The binder covers a face of the YlxR family protein from a Clostridiaceae bacterium where strands and a helix form a hydrophobic patch, bordered by loops and charged side chains. It is a 67-residue minibinder that lays its first and third helices across this surface.

Target sequence: MIKRQPLRMCVCCRERDEQRNLMRFVVSDGEVVPDPTGRAPGRGAYVCGKPECLEAVLKKRRLGQALKAGQGEAVEKAIAALQQAKE

Starting binder: QSEEEEFVNFLKMMVKLARAAEKKSEKEVRELFKKEVKKFKNPRIREDAEDFLDFILRWRRRRLENQ

Modelled complex:
Amino acid sequence: MIKRQPLRMCVCCRERDEQRNLMRFVVSDGEVVPDPTGRAPGRGAYVCGKPECLEAVLKKRRLGQALKAGQGEAVEKAIAALQQAKE
Amino acid sequence: QSEEEEFVNFLKMMVKLARAAEKKSEKEVRELFKKEVKKFKNPRIREDAEDFLDFILRWRRRRLENQ
């Protein structure tokens, strides 16, 4: 038996959908990780399956903003650290 | 490779699969997945990738039903 899930909003296109129809990301141990089952604890950010939305996550760091309720800086620091490594 | 590198590579795989799901058959998406999943050695990441495949194929089916 599948119960109706809460509505969540895609952080990229802002369309609402049932949670099961969106890909969830969470922060775990200071890192942003995918949560495809939706079962990991904590605040999540949700992205729909449209390729432009998933690509926007990669290019624009939209997850950092959505997870900013405490954790957006971790992703920014990780990228900054890679950029500071010598060529 | 670092966990951040694996996350970025996982996002890249997600985009490739989502693009394939828009234009190709389910079989073709599964074949692309088999090639992409070999890039990850961490069993946890491979499990997450399997779950994403289920997600994107469900997304594909739903989109086709709603046309």
């Amino acid at each position: 038996m599948i119960k109706r899930q809460p509505l969540r909003m895609c952080v990229c296109c802002r369309e609402r959908d049932e949670q099961r129809n969106l890909m969830r990301f969470v922060v775990s141990d200071g890192e942003v990780v995918p949560d495809p089952t939706g079962r990991a604890p904590g605040r999540g950010a949700y992205v729909c399956g449209k390729p432009e939305c998933l690509e926007a996550v990669l290019k624009k760091r939209r997850l950092g903003q959505a997870l900013k309720a405490g954790q957006g800086e971790a992703v920014e620091k990780a990228i900054a650290a890679l950029q500071q490594a010598k060529e | 490779q670092s966990e951040e590198e694996e996350f970025v590579n996982f996002l890249k795989m997600m985009v490739k699969l989502a693009r394939a799901a828009e234009k190709k058959s389910e079989k073709e998406v599964r074949e692309l997945f088999k090639k992409e999943v070999k890039k990850f050695k961490n069993p946890r990441i491979r499990e997450d990738a399997e779950d994403f495949l289920d997600f994107i194929l469900r997304w594909r089916r739903r989109r086709l039903e709603n046309q």

Every structure here, and every verdict on whether a change helps, harms or preserves binding, is computed rather than measured. Each design is built on the best one so far, called the parent, and compared with it. Substitutions are always in the binder.

What happens with M14->L and A18->D? In the parent's first helix, M14 rests on the target's F25, and A18 on its P51.

Result: The pair is disfavored by the calculation and dropped. L14 only grazes target M23 and L54, while D18 meets P51 and L54. Losing the F25 contact could be costly, as could pressing a carboxylate against nonpolar residues.

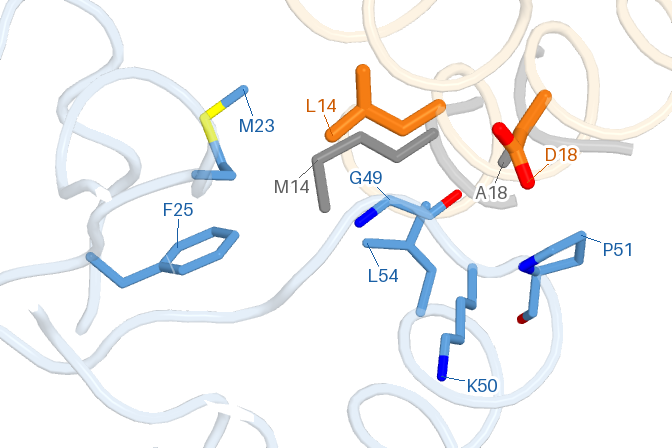
A18->D and M14->L near target F25, P51 and L54, with old side chains gray, new ones orange and target residues blue. Throughout, dashed lines are the polar contacts of just the one model drawn; only those that persist from model to model count as bonds in the text.

What does D48->Y do in the third helix? The aspartate lies against target P34 and P36.

Result: Predicted binding is about the same, so the parent stays. Tyrosine touches only P36, and its ring appears to offer no net advantage.

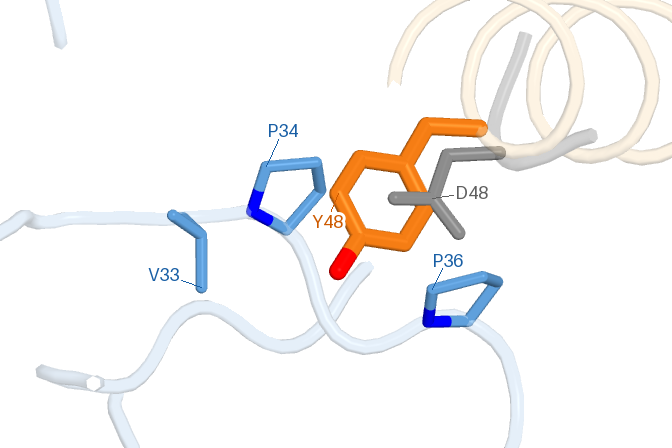
D48->Y beside target V33, P34 and P36.

How does F10->Y fare? It adds a hydroxyl to a first-helix ring that sits on target P34.

Result: The calculation has no real preference, and F10 remains. Tyrosine keeps the P34 contact, suggesting that either ring can cover this proline.

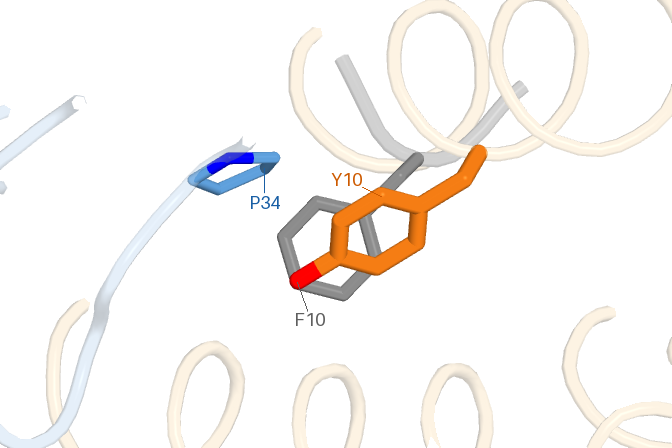
F10->Y next to target P34.

What comes of D51->W with F55->W? On the third helix, D51 touches target P36, while F55 nestles among target N21, L22, M23 and G49.

Result: The modelled interface deteriorates, and the parent stands. W51 adds target M23 and W55 keeps the same partners, but binder F7 loses target P34. These contacts do not clearly explain the decline or assign it to either substitution.

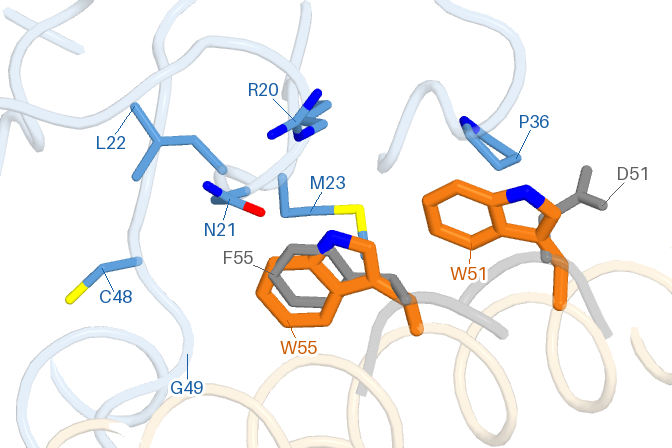
F55->W and D51->W among target N21, M23, P36 and G49.

Does R62->H change anything? This third-helix arginine forms a salt bridge with target D17 and leans on N21.

Result: By the model, this design is about as likely to bind as the parent, which is retained. Histidine keeps N21 without the salt bridge, so that charge pair seems dispensable here.

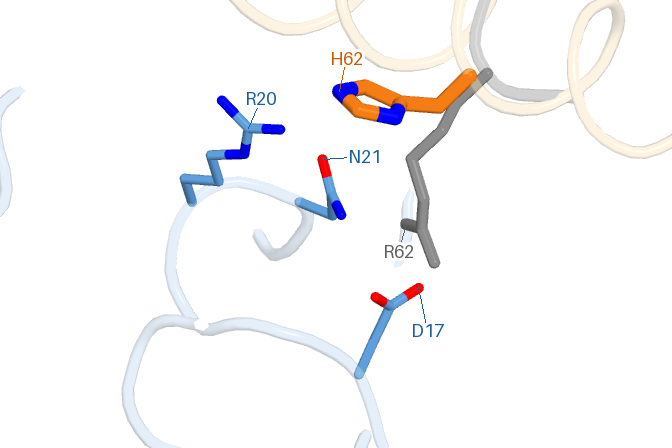
R62->H near target D17, R20 and N21.

What follows from E3->H and V15->M in the first helix? E3 lies against the like-charged target E31, and V15 touches target L54 and E55.

Result: The design is less likely to bind, by the model, and is set aside. H3 has no stable contact. M15 additionally reaches target P51 and L58, but binder F7, L11 and R19 each lose a packing partner. The longer side chain may disturb its neighbors, though its effect is not isolated.

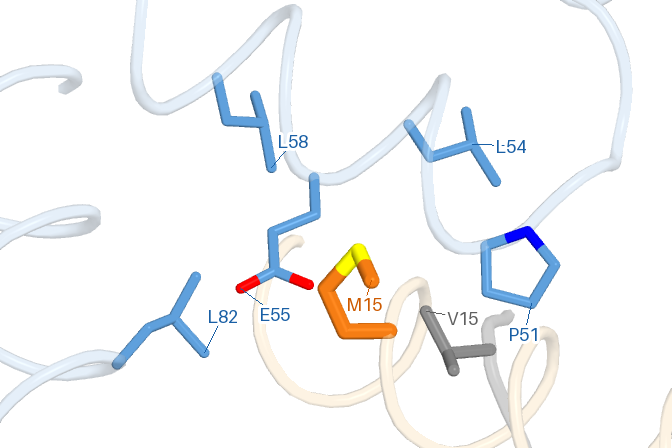
V15->M facing target P51, L54, E55 and L58.

How do E22->F and F55->Y work together? E22, on the first helix, touches target P51, and F55 covers target N21 through M23 and G49.

Result: The calculation strongly disfavors them, and neither is kept. The binder can no longer be placed reliably on the target, so there are no trustworthy contacts to explain why.

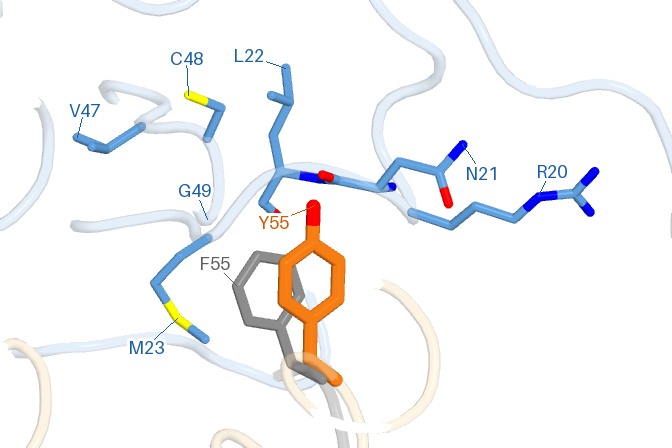
F55->Y laid onto the parent's pose, near target N21, L22, M23 and G49.

What about D51->E with W59->Q? D51 touches target P36. Farther along the third helix, W59 lies over target C48, G49 and K50 and hydrogen-bonds to the G49 backbone.

Result: The modelled interface improves, and this design becomes the parent. E51 reaches target T37 as well as P36, while Q59 turns to target N21, packing against it and forming a hydrogen bond. Binder R62 also bonds to N21, and M14 gains target M23. A polar network around the asparagine plausibly helps, although either substitution could be responsible.

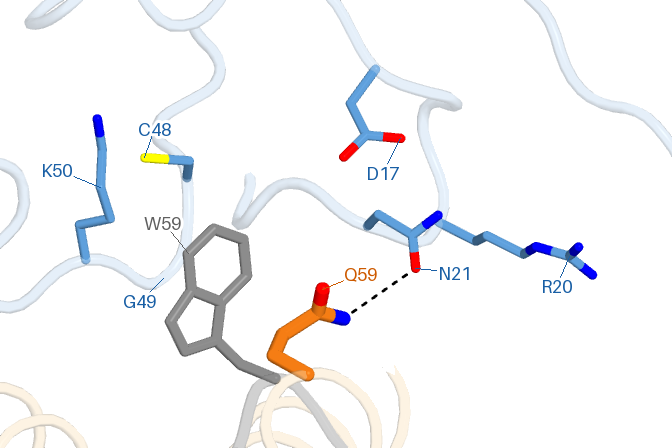
W59->Q with target N21, C48, G49 and K50.

What is the effect of Q1->R and F10->I? Q1, at the binder's tip, has no lasting contact, whereas F10 rests on target P34.

Result: This combination is disfavored by the calculation and discarded. Neither new residue holds on to the target, and binder F52 trades target L54 for P34 and P36. Isoleucine may lack the ring's reach, though R1 could also contribute.

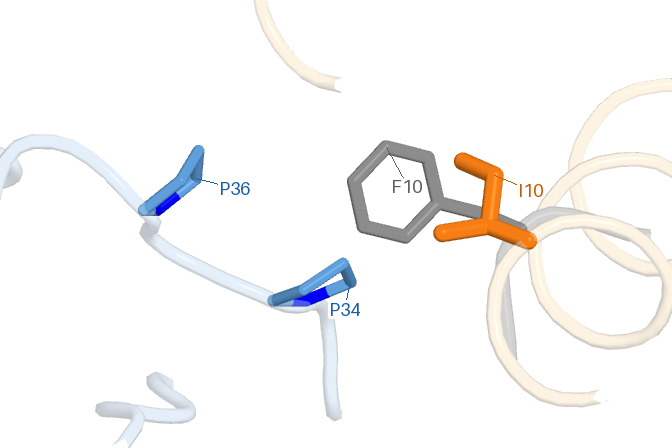
F10->I near target P34 and P36.

Where does F7->L lead? In the current parent, this first-helix phenylalanine contacts target V33 and R61.

Result: The design is more likely to bind, by the model, and L7 is carried forward. Leucine touches target V33, P34 and A74, while binder E4 gains target A74 and K77 but also nears the like-charged E73. The smaller hydrophobic side chain probably lets this end of the helix settle more comfortably.

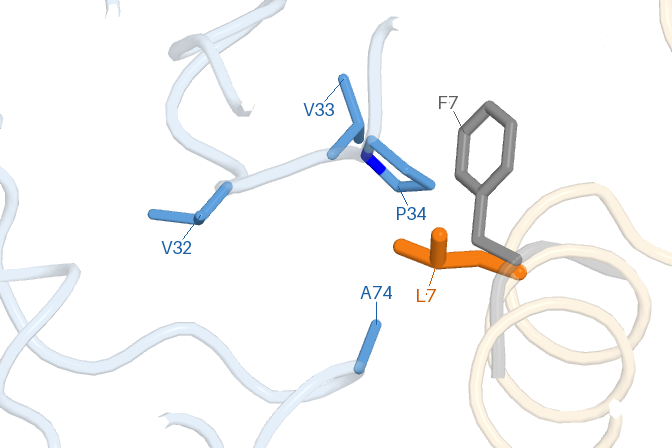
F7->L near target V33, P34 and A74, with the old binder laid onto the new pose.

Does N9->A matter? This first-helix asparagine has no steady partner on the target.

Result: The modelled interface is essentially as good as before, and N9 stays. Alanine finds no partner either, which likely explains the indifference.

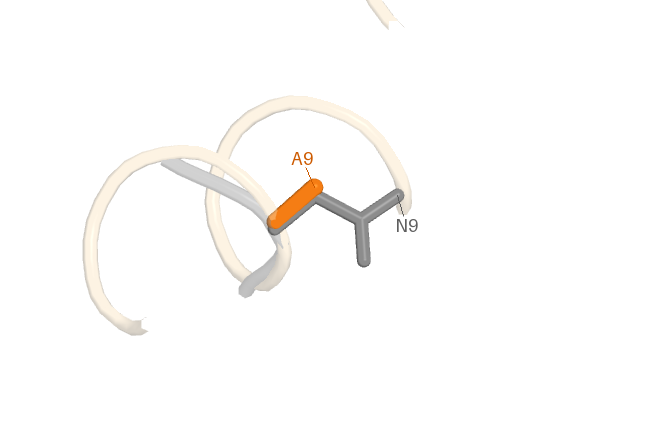
N9->A, with the old binder laid onto the new pose and no target residue close enough to draw.

How does the interface respond to A18->L? The alanine's methyl group sits against target P51.

Result: Binding becomes far less likely, by the model, so alanine is retained. Leucine touches target P51, L54 and E55, while distant binder E4 loses its salt bridge to target K77. A larger residue here may lever the helix out of position, even as it gains neighbors.

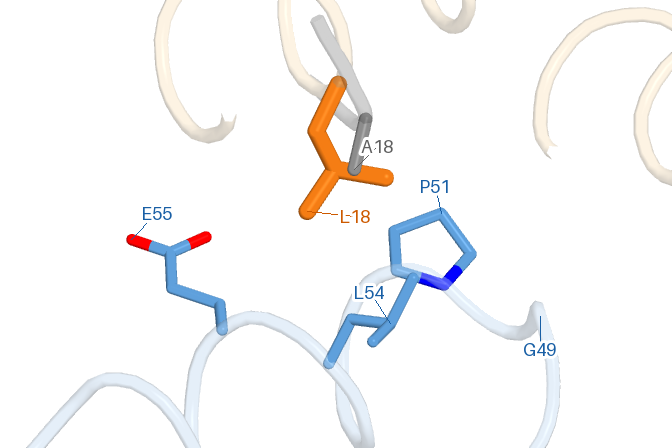
A18->L against target P51, L54 and E55.

What do F10->V and F55->M do? F10 now spans target P34 and P36, and F55 still meets target N21, L22, M23 and G49.

Result: The modelled interface deteriorates sharply, leaving the parent in place. The binder shifts, V10 makes no stable contact, and M55 gains target R20 but loses G49. Removing a ring from each helix may loosen two supports at once.

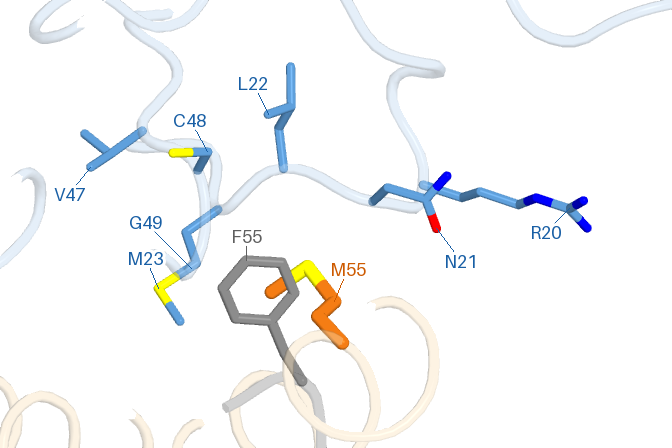
F55->M among target R20, N21, M23 and G49.

And F55->L by itself? This replaces the ring lying between target G49 and the N21 to M23 stretch.

Result: Leucine is disfavored by the calculation and is not adopted. It keeps N21 through M23 but misses G49, and binder L11 and M14 lose target P34. Spanning this site seems to take a broader side chain.

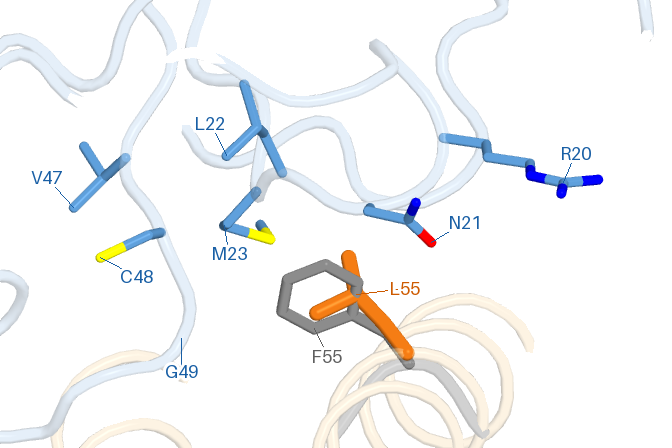
F55->L beside target N21, L22, M23 and G49.

What happens when F52->K joins R62->N? On the third helix, F52 rests on target M23, while R62 pairs with target D17 and hydrogen-bonds to N21.

Result: The model rates this design much less likely to bind, and it is dropped. No dependable arrangement of the complex emerges. Since histidine was tolerated at 62 in an earlier parent, a charge at hydrophobic position 52 is the likelier cause, though it is not tested alone.

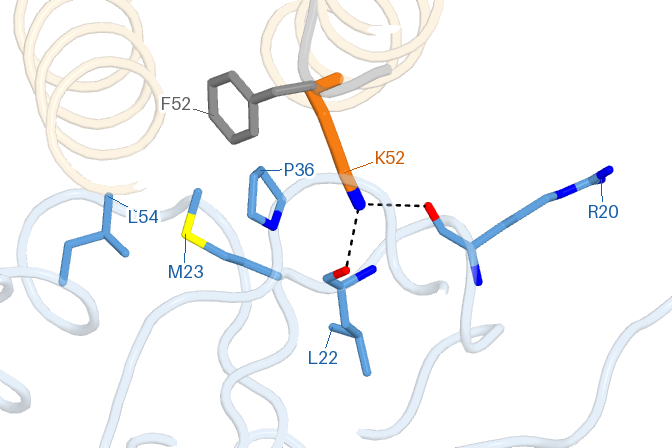
F52->K near target M23, P36 and L54.

How does Q59->K compare with the parent? The glutamine lies against target N21 and hydrogen-bonds to it.

Result: The modelled interface deteriorates, so Q59 remains. Lysine bonds to the N21 backbone, and binder R58 gains a hydrogen bond to N21 as R62 loses its own. A neutral amide may fit this network better than another positive charge.

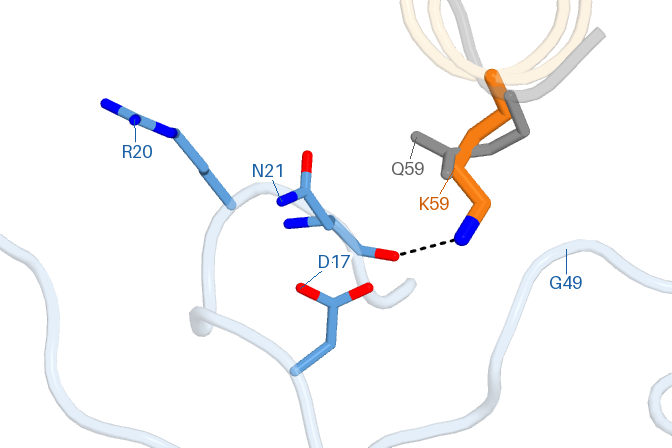
Q59->K near target D17, R20 and N21.

What comes of pairing K12->E with F55->W? K12, on the first helix, touches target A81 and L82, and F55 occupies its site by target N21 through M23 and G49.

Result: The pair is favored by the calculation and gives the new parent. E12 packs against target L58 and R62, forming a salt bridge with the latter, and binder E4 now pairs with target R61. W55 keeps the ring's contacts and adds a hydrogen bond to the target's R20 backbone. Both charge matching and that bond may help, but F55->W was also in a disfavored pair and cannot be credited alone.

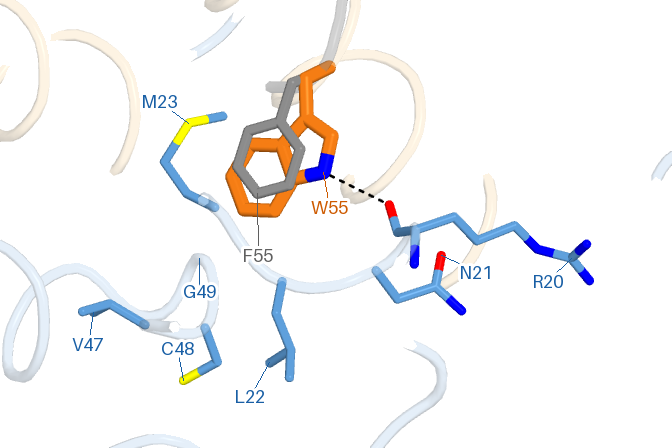
F55->W among target R20, N21, M23 and G49.

What do R19->A and Q59->A change? R19, on the first helix, touches target P51 and forms a salt bridge with E55, while Q59 bonds to target N21.

Result: This design is heavily disfavored by the calculation and goes no further. A19 only brushes P51, A59 has no steady contact, and binder E4 loses its bridge to target R61. Stripping polar interactions from both helices is the probable cost.

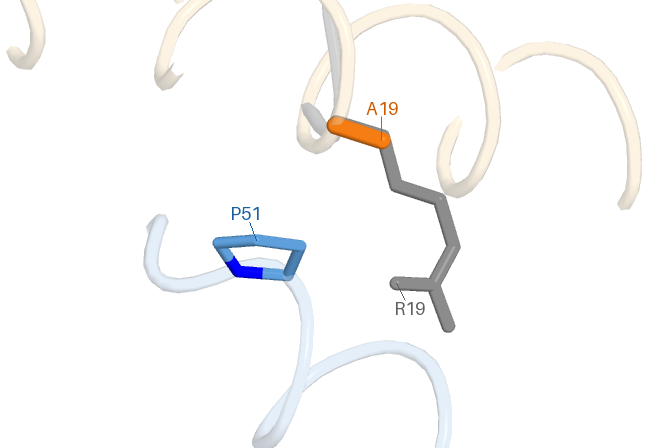
R19->A by target P51, with the old binder laid onto the new pose.

How do R19->K and E47->I fare? R19 engages target P51 and E55, and E47, on the third helix, forms a salt bridge with target R39.

Result: Predicted binding hardly moves, and the parent is kept. Lysine preserves both the P51 contact and the E55 bridge, while I47 loses touch with the target. Either positive residue seems to serve at 19, and the R39 bridge appears optional.

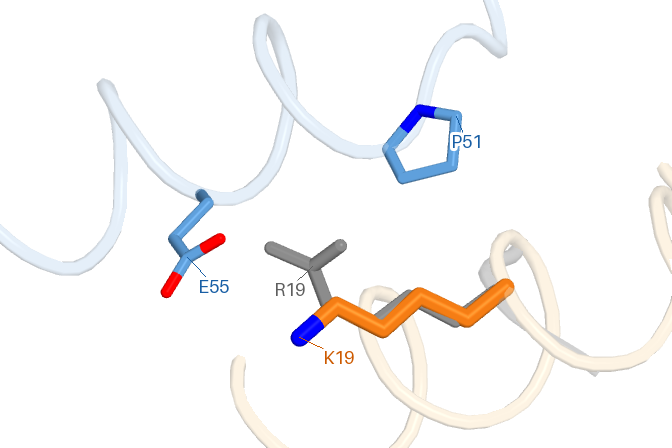
R19->K beside target P51 and E55.

The best design overall carries F7->L, K12->E, D51->E, F55->W and W59->Q. By the model, it is far more likely to bind than the starting binder, and its interface is predicted with confidence.

Final binder: QSEEEELVNFLEMMVKLARAAEKKSEKEVRELFKKEVKKFKNPRIREDAEEFLDWILRQRRRRLENQ

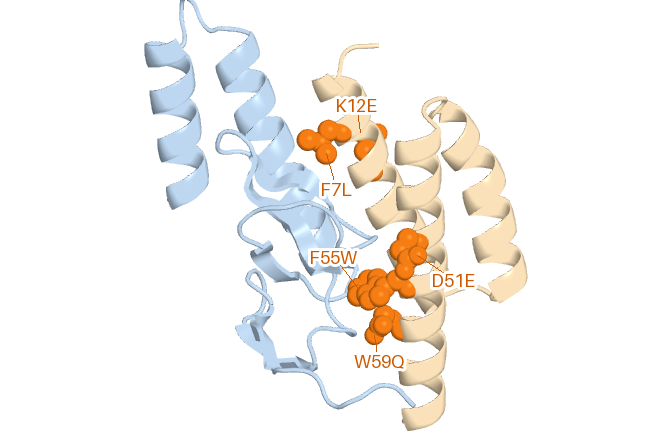
The final complex, with the target pale blue, the binder pale orange and side chains that differ from the start as orange spheres.

On the binder's first helix, the predictions favor a closely fitted hydrophobic face. Leucine is preferred to phenylalanine at 7, an aromatic ring at 10 covers target P34, and a small alanine at 18 meets target P51. Between them, L11, M14 and V15 cover the target's F25, L54 and L58. Complementary charges line this face, with glutamates at 4 and 12 opposite target R61 and R62, and arginine or lysine at 19 opposite target E55.

On the third helix, they favor F52 against target M23, and phenylalanine or tryptophan at 55 to reach from the target's N21 loop to G49. Glutamine at 59 suits target N21, and was favored together with glutamate at 51 beside target P36 and T37. Binder positions 9, 47, 48 and 62 each tolerate at least one replacement.

The clearest things to avoid, by the calculation, are leucine at 18 or 55 and lysine at 59. Paired substitutions also caution, less directly, against an acid at 18, smaller aliphatic residues at 10, a charge at 52, and trimming both 19 and 59 to alanine.